Engineer: The target is an Imm1 family immunity protein from Actinokineospora inagensis: MTFATAYYSRVHESVGIPLASAEELDALLVDLSTQPYPIAVQVYFEDDPTTPEFAIGVDRDHGVLYHSGRSHHGIWYSHDPTTSTAGVTEYENMDTPVEMPDSARLPLTQIRAAAAEFFHSRGDRPTSIAWREQT

The starting binder is a nanobody: QVQLVESGGGLVQPGGSLRLSCAASGFTISRSRMNWYRQVPGQGLEWVTSIFTLGFIRYADSVKGRFTVSRDNPKSTVSLQMNSLKPEDTGVYYCMAIIYDDGYEEHWGQGTQVTVSS

Predicted starting complex, target first:
Amino acid sequence: MTFATAYYSRVHESVGIPLASAEELDALLVDLSTQPYPIAVQVYFEDDPTTPEFAIGVDRDHGVLYHSGRSHHGIWYSHDPTTSTAGVTEYENMDTPVEMPDSARLPLTQIRAAAAEFFHSRGDRPTSIAWREQT
Amino acid sequence: QVQLVESGGGLVQPGGSLRLSCAASGFTISRSRMNWYRQVPGQGLEWVTSIFTLGFIRYADSVKGRFTVSRDNPKSTVSLQMNSLKPEDTGVYYCMAIIYDDGYEEHWGQGTQVTVSS
Repeated sequence: MTFATAYYSRVHESVGIPLASAEELDALLVDLSTQPYPIAVQVYFEDDPTTPEFAIGVDRDHGVLYHSGRSHHGIWYSHDPTTSTAGVTEYENMDTPVEMPDSARLPLTQIRAAAAEFFHSRGDRPTSIAWREQT
Repeated sequence: QVQLVESGGGLVQPGGSLRLSCAASGFTISRSRMNWYRQVPGQGLEWVTSIFTLGFIRYADSVKGRFTVSRDNPKSTVSLQMNSLKPEDTGVYYCMAIIYDDGYEEHWGQGTQVTVSS
């Protein structure tokens, strides 16, 4: 069984929260969606500097994904192809704001499905949603 | 043409402070994962801290609360503020970048010596 590690609070800053399954990741996202402010969580599979980066912003009933690594070099965010929204939202991570583009916002149900895909592939970029490269 | 040059090392007494700097050129640091590592005598290479592309920061337990990493994108520099230094912090400190536009290859500086001794 392969574990992933989630980081979102200074309480577990250096060791993270182990996730033994996609269901545990999903439960975390649901829990974070109940907070009255946007929160970002980082998820890693490998404890080395070349691990893919995966960050999930959760803001109530919507979210944002960031992925970089594996066969997708560059900086990639989820993308809502039906909107041309400009702007950013700040997501809290370990008491530090992280900006993510509003054009990346998708319904949380889609975000949760994509996060499960990331977990099952052991870190590959999810294919169930559209992505846009930040240039 | 990627270059990382560390500076700011030196000799300091226990309890003292040093600020290391990593000057980066040939790439965009805001599109990179920037890291500090140290080579501690007798312990090998040890990860110290990382600033991830989106600004997330992680610290090794051994330095948490004492070290602060920061990034200045306009100046293309990464800094490591080291406070409450201990003899076990002695070592050669390296800046390392993973450049995502460059296929995730590691790029290392030449290092700067930090010596904590009475």

How does it sit?

Analyst: These structures and outcomes come from structure prediction, not measurement, so real binding may differ. Numbering runs sequentially along each chain, without an antibody scheme. In CDR2, binder F52, L54 and F56 lie against target strands bearing Q42, Y44, E53 and Y66, and T53 hydrogen-bonds to target E53. In CDR1, R31 rests on target I75 and R33 bonds to the target T51 backbone. CDR3's Y100 and Y104 meet the target around S68.

Engineer: The first candidate is M96Q, at a CDR3 position with no steady target contact. What happens?

Analyst: Predicted affinity is about the same, so the starting design remains the current lead. Q96 makes no steady contact either, and small gains and losses elsewhere may cancel.

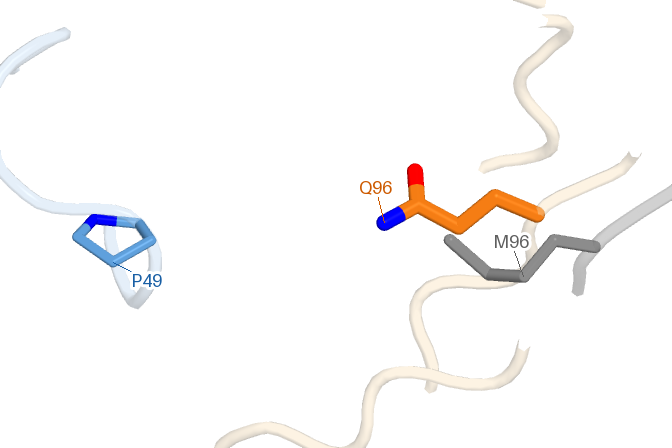
Binder M96Q near target P49, with the old side chain gray, the new one orange and target residues blue. Dashes in these pictures mark polar contacts in a single prediction; the description keeps to bonds found in a majority of the models.

Engineer: Next come F52Y, Y100F and E106I. F52 lies against target Y44 and E53, Y100 bonds to E53 and G74, and E106 has no steady partner.

Analyst: Little change in affinity is expected, and the current lead stays. Y52 keeps the same partners, F100 only grazes the target and I106 stays clear. The hydrogen bonds at 100 may be dispensable, though the other substitutions could mask a cost.

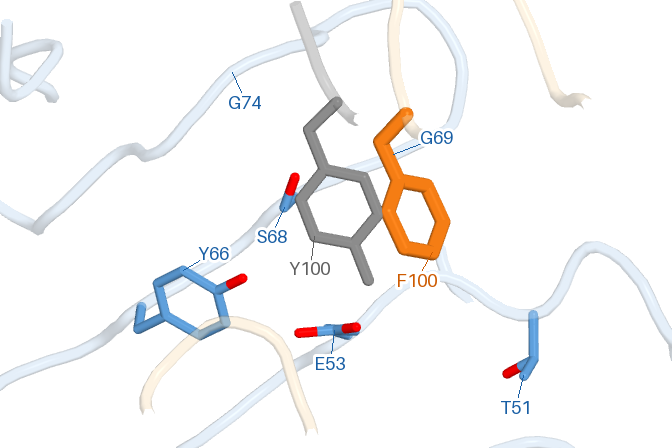
Binder Y100F with target E53, S68 and G74.

Engineer: What about R58A in CDR2? The arginine rests on target Y7 and hydrogen-bonds to it.

Analyst: Again, affinity is expected to hold steady, and the substitution is not kept. The pose shifts, with A58 against target Y7 and Y44, so the arginine seems replaceable here.

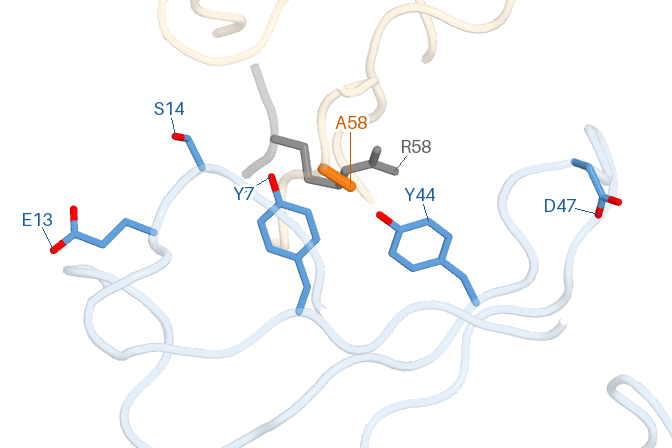
Binder R58A with target Y7 and Y44.

Engineer: And L54Y with D101R? L54 sits against target Y66 and V98, while D101 in CDR3 brushes G74.

Analyst: The pair is expected to reduce affinity and is dropped. The model cannot place this binder confidently. Tyrosine may crowd the leucine's site, but the charge reversal could also be responsible.

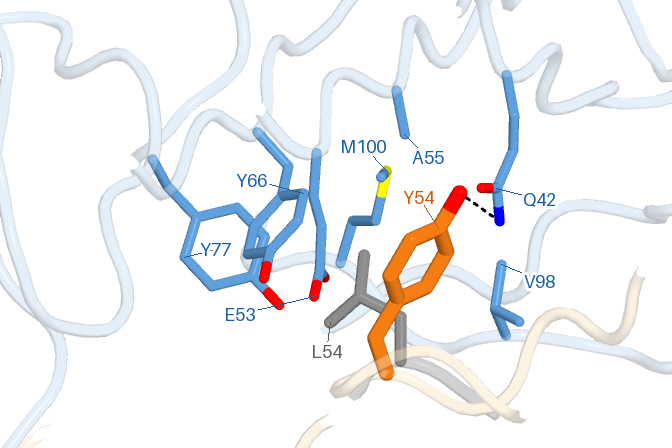
Binder L54Y with target Y66, Y77 and V98.

Engineer: Now Y100L alone. The tyrosine touches target E53, S68 and G74, bonding to E53 and, backbone to backbone, to G74.

Analyst: This is expected to enhance affinity, and it becomes the current lead. L100 lies against S68 and G74 without those bonds. Binder I98 and Y104 gain contact with target T50, and Y104 also reaches R70. The smaller side chain may let CDR3 settle more closely.

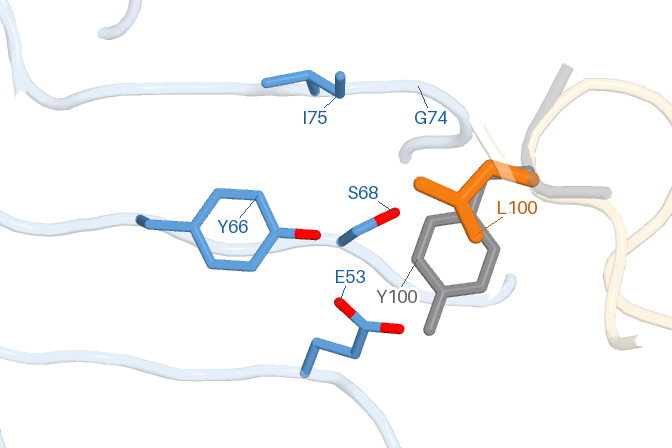
Binder Y100L with target E53, S68 and G74.

Engineer: On that background, take L54A, Y59K and Y104S. L54 now touches target Y66 and Y77, and Y59 in CDR2 touches E13. Y104 lies across T50 and S68 to R70, bonding to the target backbone.

Analyst: A large reduction in affinity is expected, so none is kept. No reliable pose emerges. Shrinking both 54 and 104 probably removes important packing, though the three effects cannot be separated.

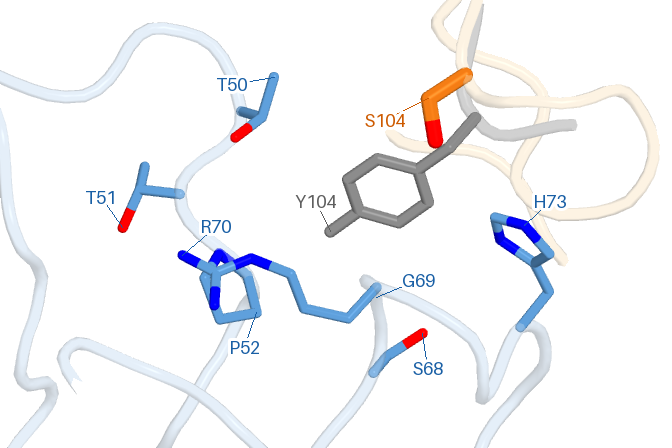
Binder Y104S with target T50, S68, G69 and R70.

Engineer: How do R33F, I57L and Y104R fare? R33 forms a salt bridge with target E53 and bonds to the P49 and T51 backbone. I57 in CDR2 grazes M94, and Y104 covers the same loops.

Analyst: They are expected to reduce affinity sharply and are discarded. The binder's placement is uncertain. A rigid ring may fit poorly at 33, or arginine at 104 may be unwelcome beside target R70.

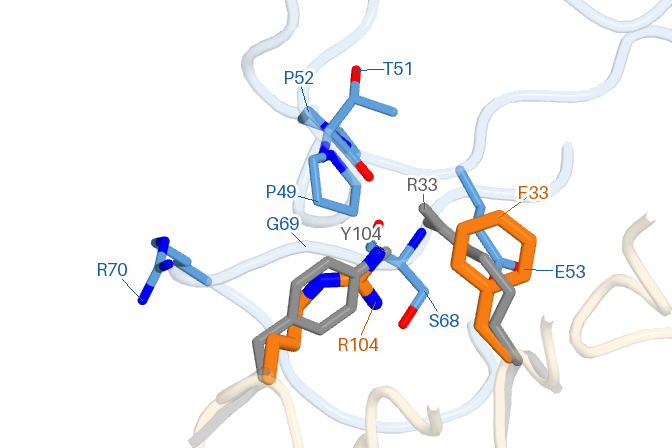
Binder Y104R and R33F laid onto the earlier design's pose, with target T51, E53 and R70.

Engineer: Then L54F, I57K and L100Y, replacing side chains that touch target Y66 and Y77, graze M94, and touch S68 and G74, respectively?

Analyst: Expected affinity falls, and the current lead stands. F54 spreads over target Q42, A55, Y66 and V98, K57 finds no steady partner, and Y100 touches E53 again. Binder R33 loses its salt bridge. Undoing the earlier leucine substitution plausibly accounts for part of the loss.

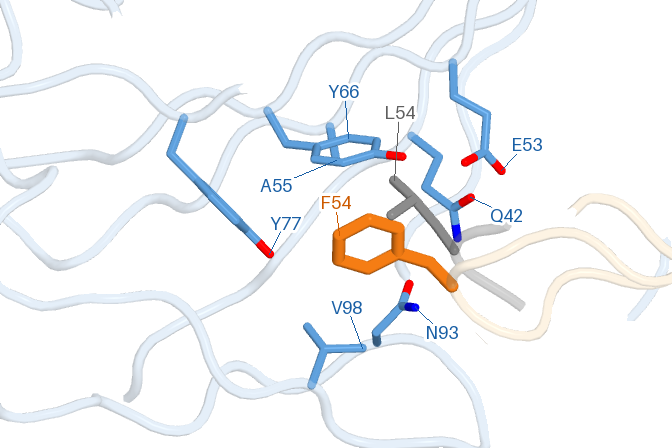
Binder L54F with target Q42, A55, Y66 and V98, the old binder laid onto the new pose.

Engineer: Consider R33M, F52Q and Y59F. R33 has that salt bridge and its backbone bonds, F52 touches target Y44 and E53, and Y59 touches E13.

Analyst: Together they are expected to enhance affinity, making this the current lead. M33 lies against target T50 and E53, Q52 stays on E53, and F59 has no steady contact. Framework W47 now meets target P49. Nonpolar packing on this loop may make up for the salt bridge, but no single substitution can be credited.

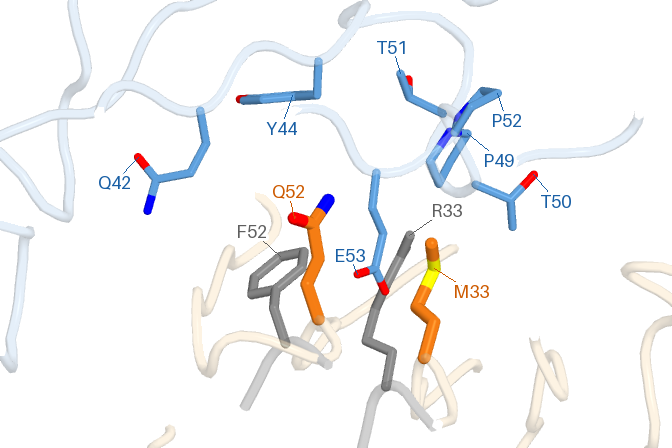
Binder R33M and F52Q with target Y44, P49, T50 and E53.

Engineer: What of F56S, G103A and Y104L? F56 rests on target Q42, and G103 in CDR3 skims H73. Y104 touches G69 and R70 and bonds to the T50 and T51 backbone.

Analyst: The model expects a steep drop in affinity, so they are set aside. S56 hydrogen-bonds to target Q42 and N93, and A103 touches H73, but L104 has no steady contact. The new bonds apparently cannot make up for losing both aromatic rings.

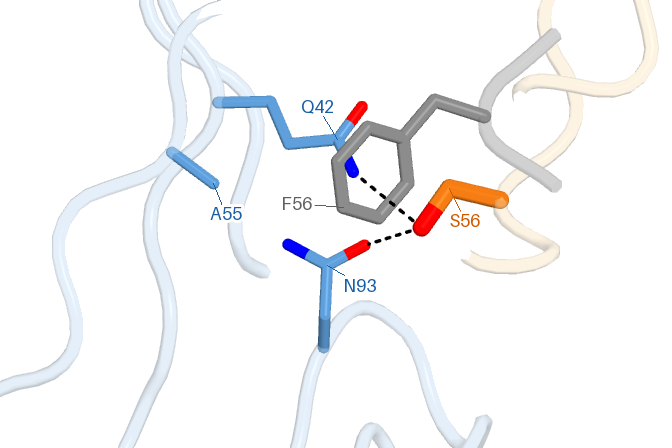
Binder F56S with target Q42, A55 and N93.

Engineer: And M33Y by itself, where methionine lies against target T50 and E53?

Analyst: It is expected to reduce affinity greatly, so methionine stays. Y33 bonds to the target E53 and S68 backbone, while binder Y104 loses its bond to T51. The ring may intrude on space that CDR3 uses.

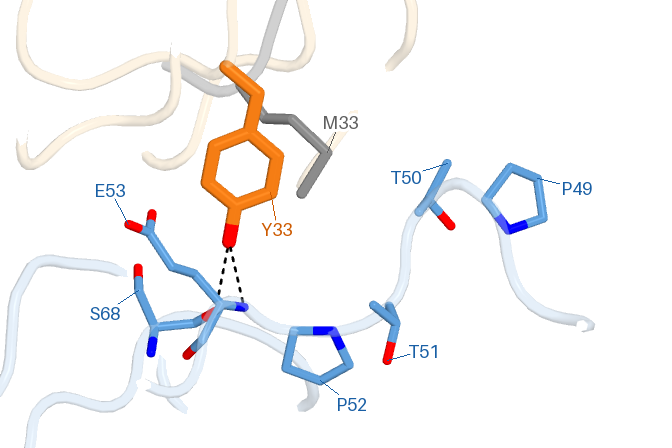
Binder M33Y with target T50, T51, E53 and S68.

Engineer: Next is G103K with Y104D. The glycine skims target H73, and the tyrosine spans T50, T51, G69 and R70.

Analyst: Much weaker binding is predicted, and the pair is dropped. K103 rests on H73, but D104 only brushes that residue and forms no salt bridge with R70. Losing the ring's broad contact is a likely cause.

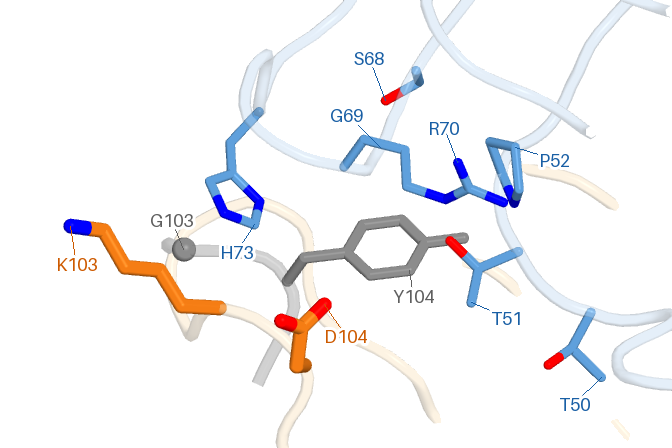
Binder Y104D and G103K with target T50, R70 and H73.

Engineer: What about R31Y and R58Y? R31 rests on target I75 and bonds to the Q134 backbone, and R58 lies against Y7 and Y44.

Analyst: Affinity is expected to fall a long way, leaving the current lead in place. There is no dependable pose to explain why. Alanine was tolerated at 58 earlier, so losing R31 or adding bulk at 58 are both plausible causes.

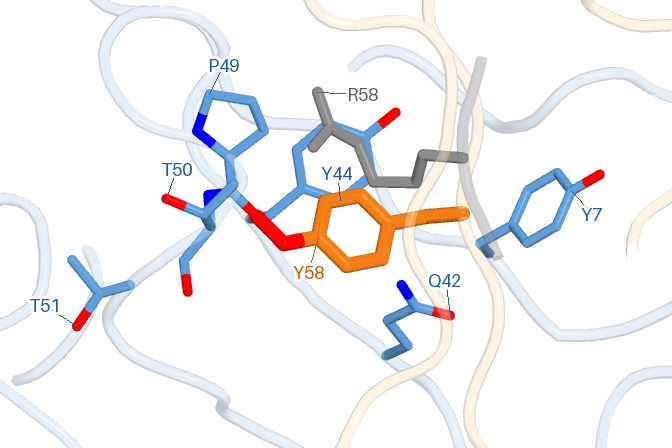
Binder R58Y with target Y7, Q42 and Y44.

Engineer: Then I57T and G103R? I57 now has no steady contact, and G103 still skims target H73.

Analyst: These are expected to reduce affinity and are not carried forward. T57 grazes target Q42 and R103 lies on H73, while binder L100 loses S68 and Y104 loses its T51 bond. Replacing the flexible glycine may disturb CDR3, though that substitution is not isolated.

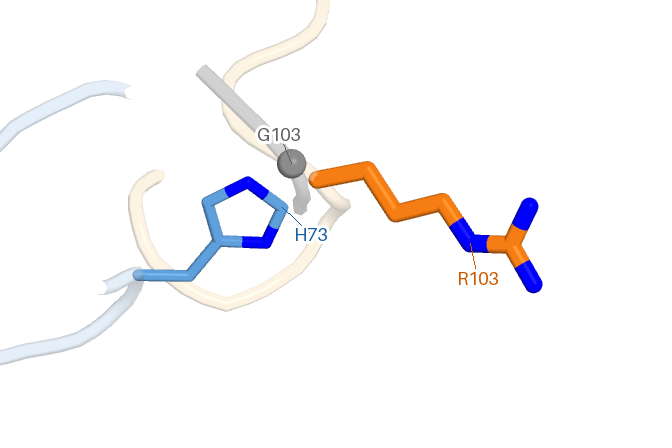
Binder G103R with target H73.

Engineer: How does M33W do, replacing the methionine against target T50 and E53?

Analyst: A large loss of affinity is expected, and methionine again stays. The binder has no well-defined placement. Taken with the tyrosine result, this suggests too little room for a large ring.

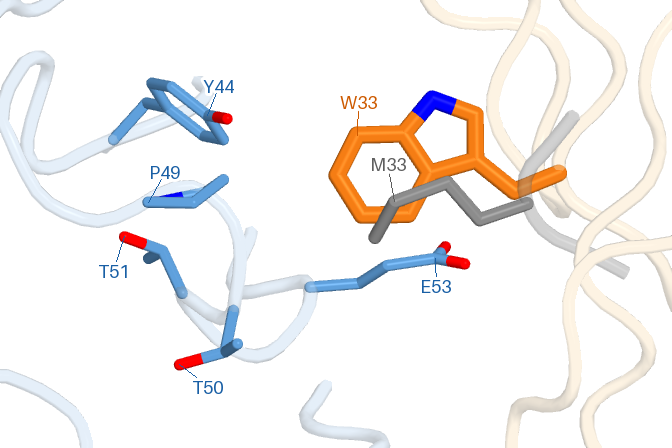
Binder M33W with target P49, T50 and E53.

Engineer: And M33L with Y104W? M33 touches target T50 and E53, while Y104 touches G69 and R70 and bonds to the T50 and T51 backbone.

Analyst: The combination is expected to enhance affinity and takes over as the current lead. L33 keeps the T50 contact. W104 hydrogen-bonds to target S68 and covers S68, G69, R70 and H73, and binder R58 gains bonds to the E46 and D48 backbone. The broader ring may suit that loop, with a compact leucine leaving it room, but their contributions are not separated.

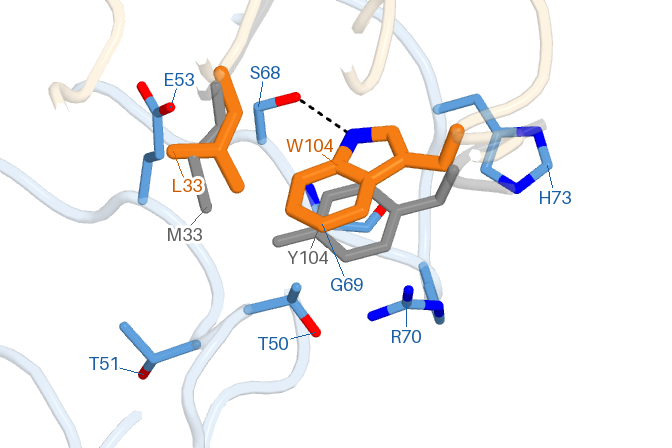
Binder Y104W and M33L with target T50, S68, R70 and H73.

Engineer: What about S50N and L100F? S50 in CDR2 grazes target P49. L100 now rests on I75 and bonds backbone to backbone with G74.

Analyst: They are expected to reduce affinity markedly and are dropped. N50 still only grazes P49, and F100 touches S68, G74 and I75. Binder L33 loses target T50, and F56 trades Y7 and Y44 for A55 and N93. Added bulk may displace the binder, but phenylalanine at 100 appeared in an earlier neutral candidate, so the cause is uncertain.

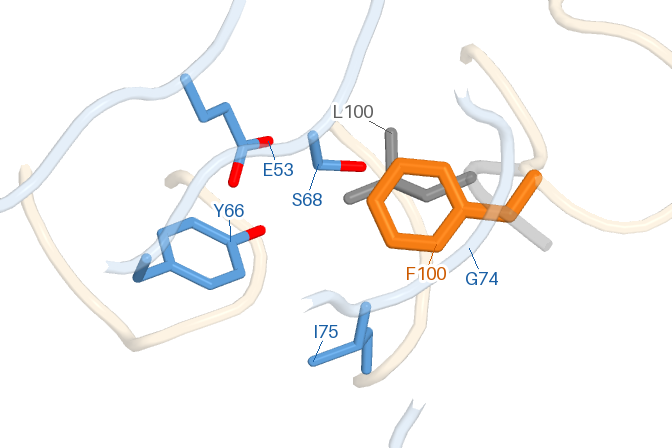
Binder L100F with target S68, G74 and I75.

Engineer: Which design comes out best overall?

Analyst: The one carrying R33L, F52Q, Y59F, Y100L and Y104W. It has a confidently modelled interface and is expected to bind far more strongly than the start.

Its sequence is: QVQLVESGGGLVQPGGSLRLSCAASGFTISRSLMNWYRQVPGQGLEWVTSIQTLGFIRFADSVKGRFTVSRDNPKSTVSLQMNSLKPEDTGVYYCMAIILDDGWEEHWGQGTQVTVSS

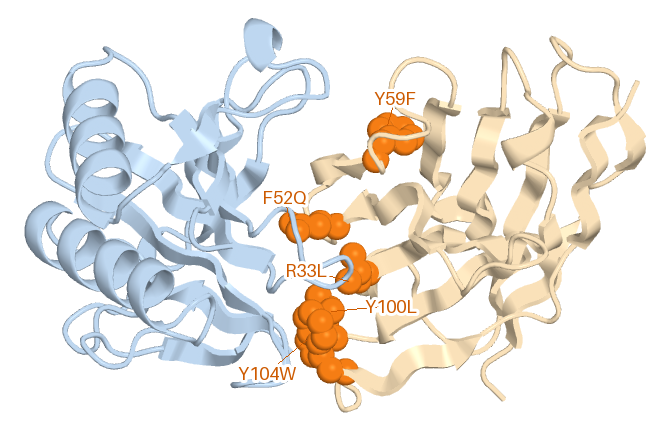
The final complex, target pale blue and binder pale orange, with side chains that differ from the start as orange spheres.

Engineer: So what does this target want from a binder?

Analyst: The predictions favor a large aromatic at binder 104, against target S68 to R70 and H73, with nonaromatic, hydrophobic side chains at 33, on T50, and at 100, by G74 and I75. Binder W47 and I98 add packing on target P49 and T50.

On the target's strands, the favored design keeps binder L54 against Y66 and V98, F56 against Y7, Q42 and Y44, and Q52 and T53 at E53. Binder R31 and R58 supply hydrogen bonds to the target backbone, although the arginine at 58 was dispensable in the starting design.

The clearest thing to avoid is a large ring at 33. The predictions also disfavor nonaromatic residues at 104 and replacing L54, F56 or G103, though that evidence comes only from combined substitutions. Throughout, shape seems to matter more than extra hydrogen bonds or charges.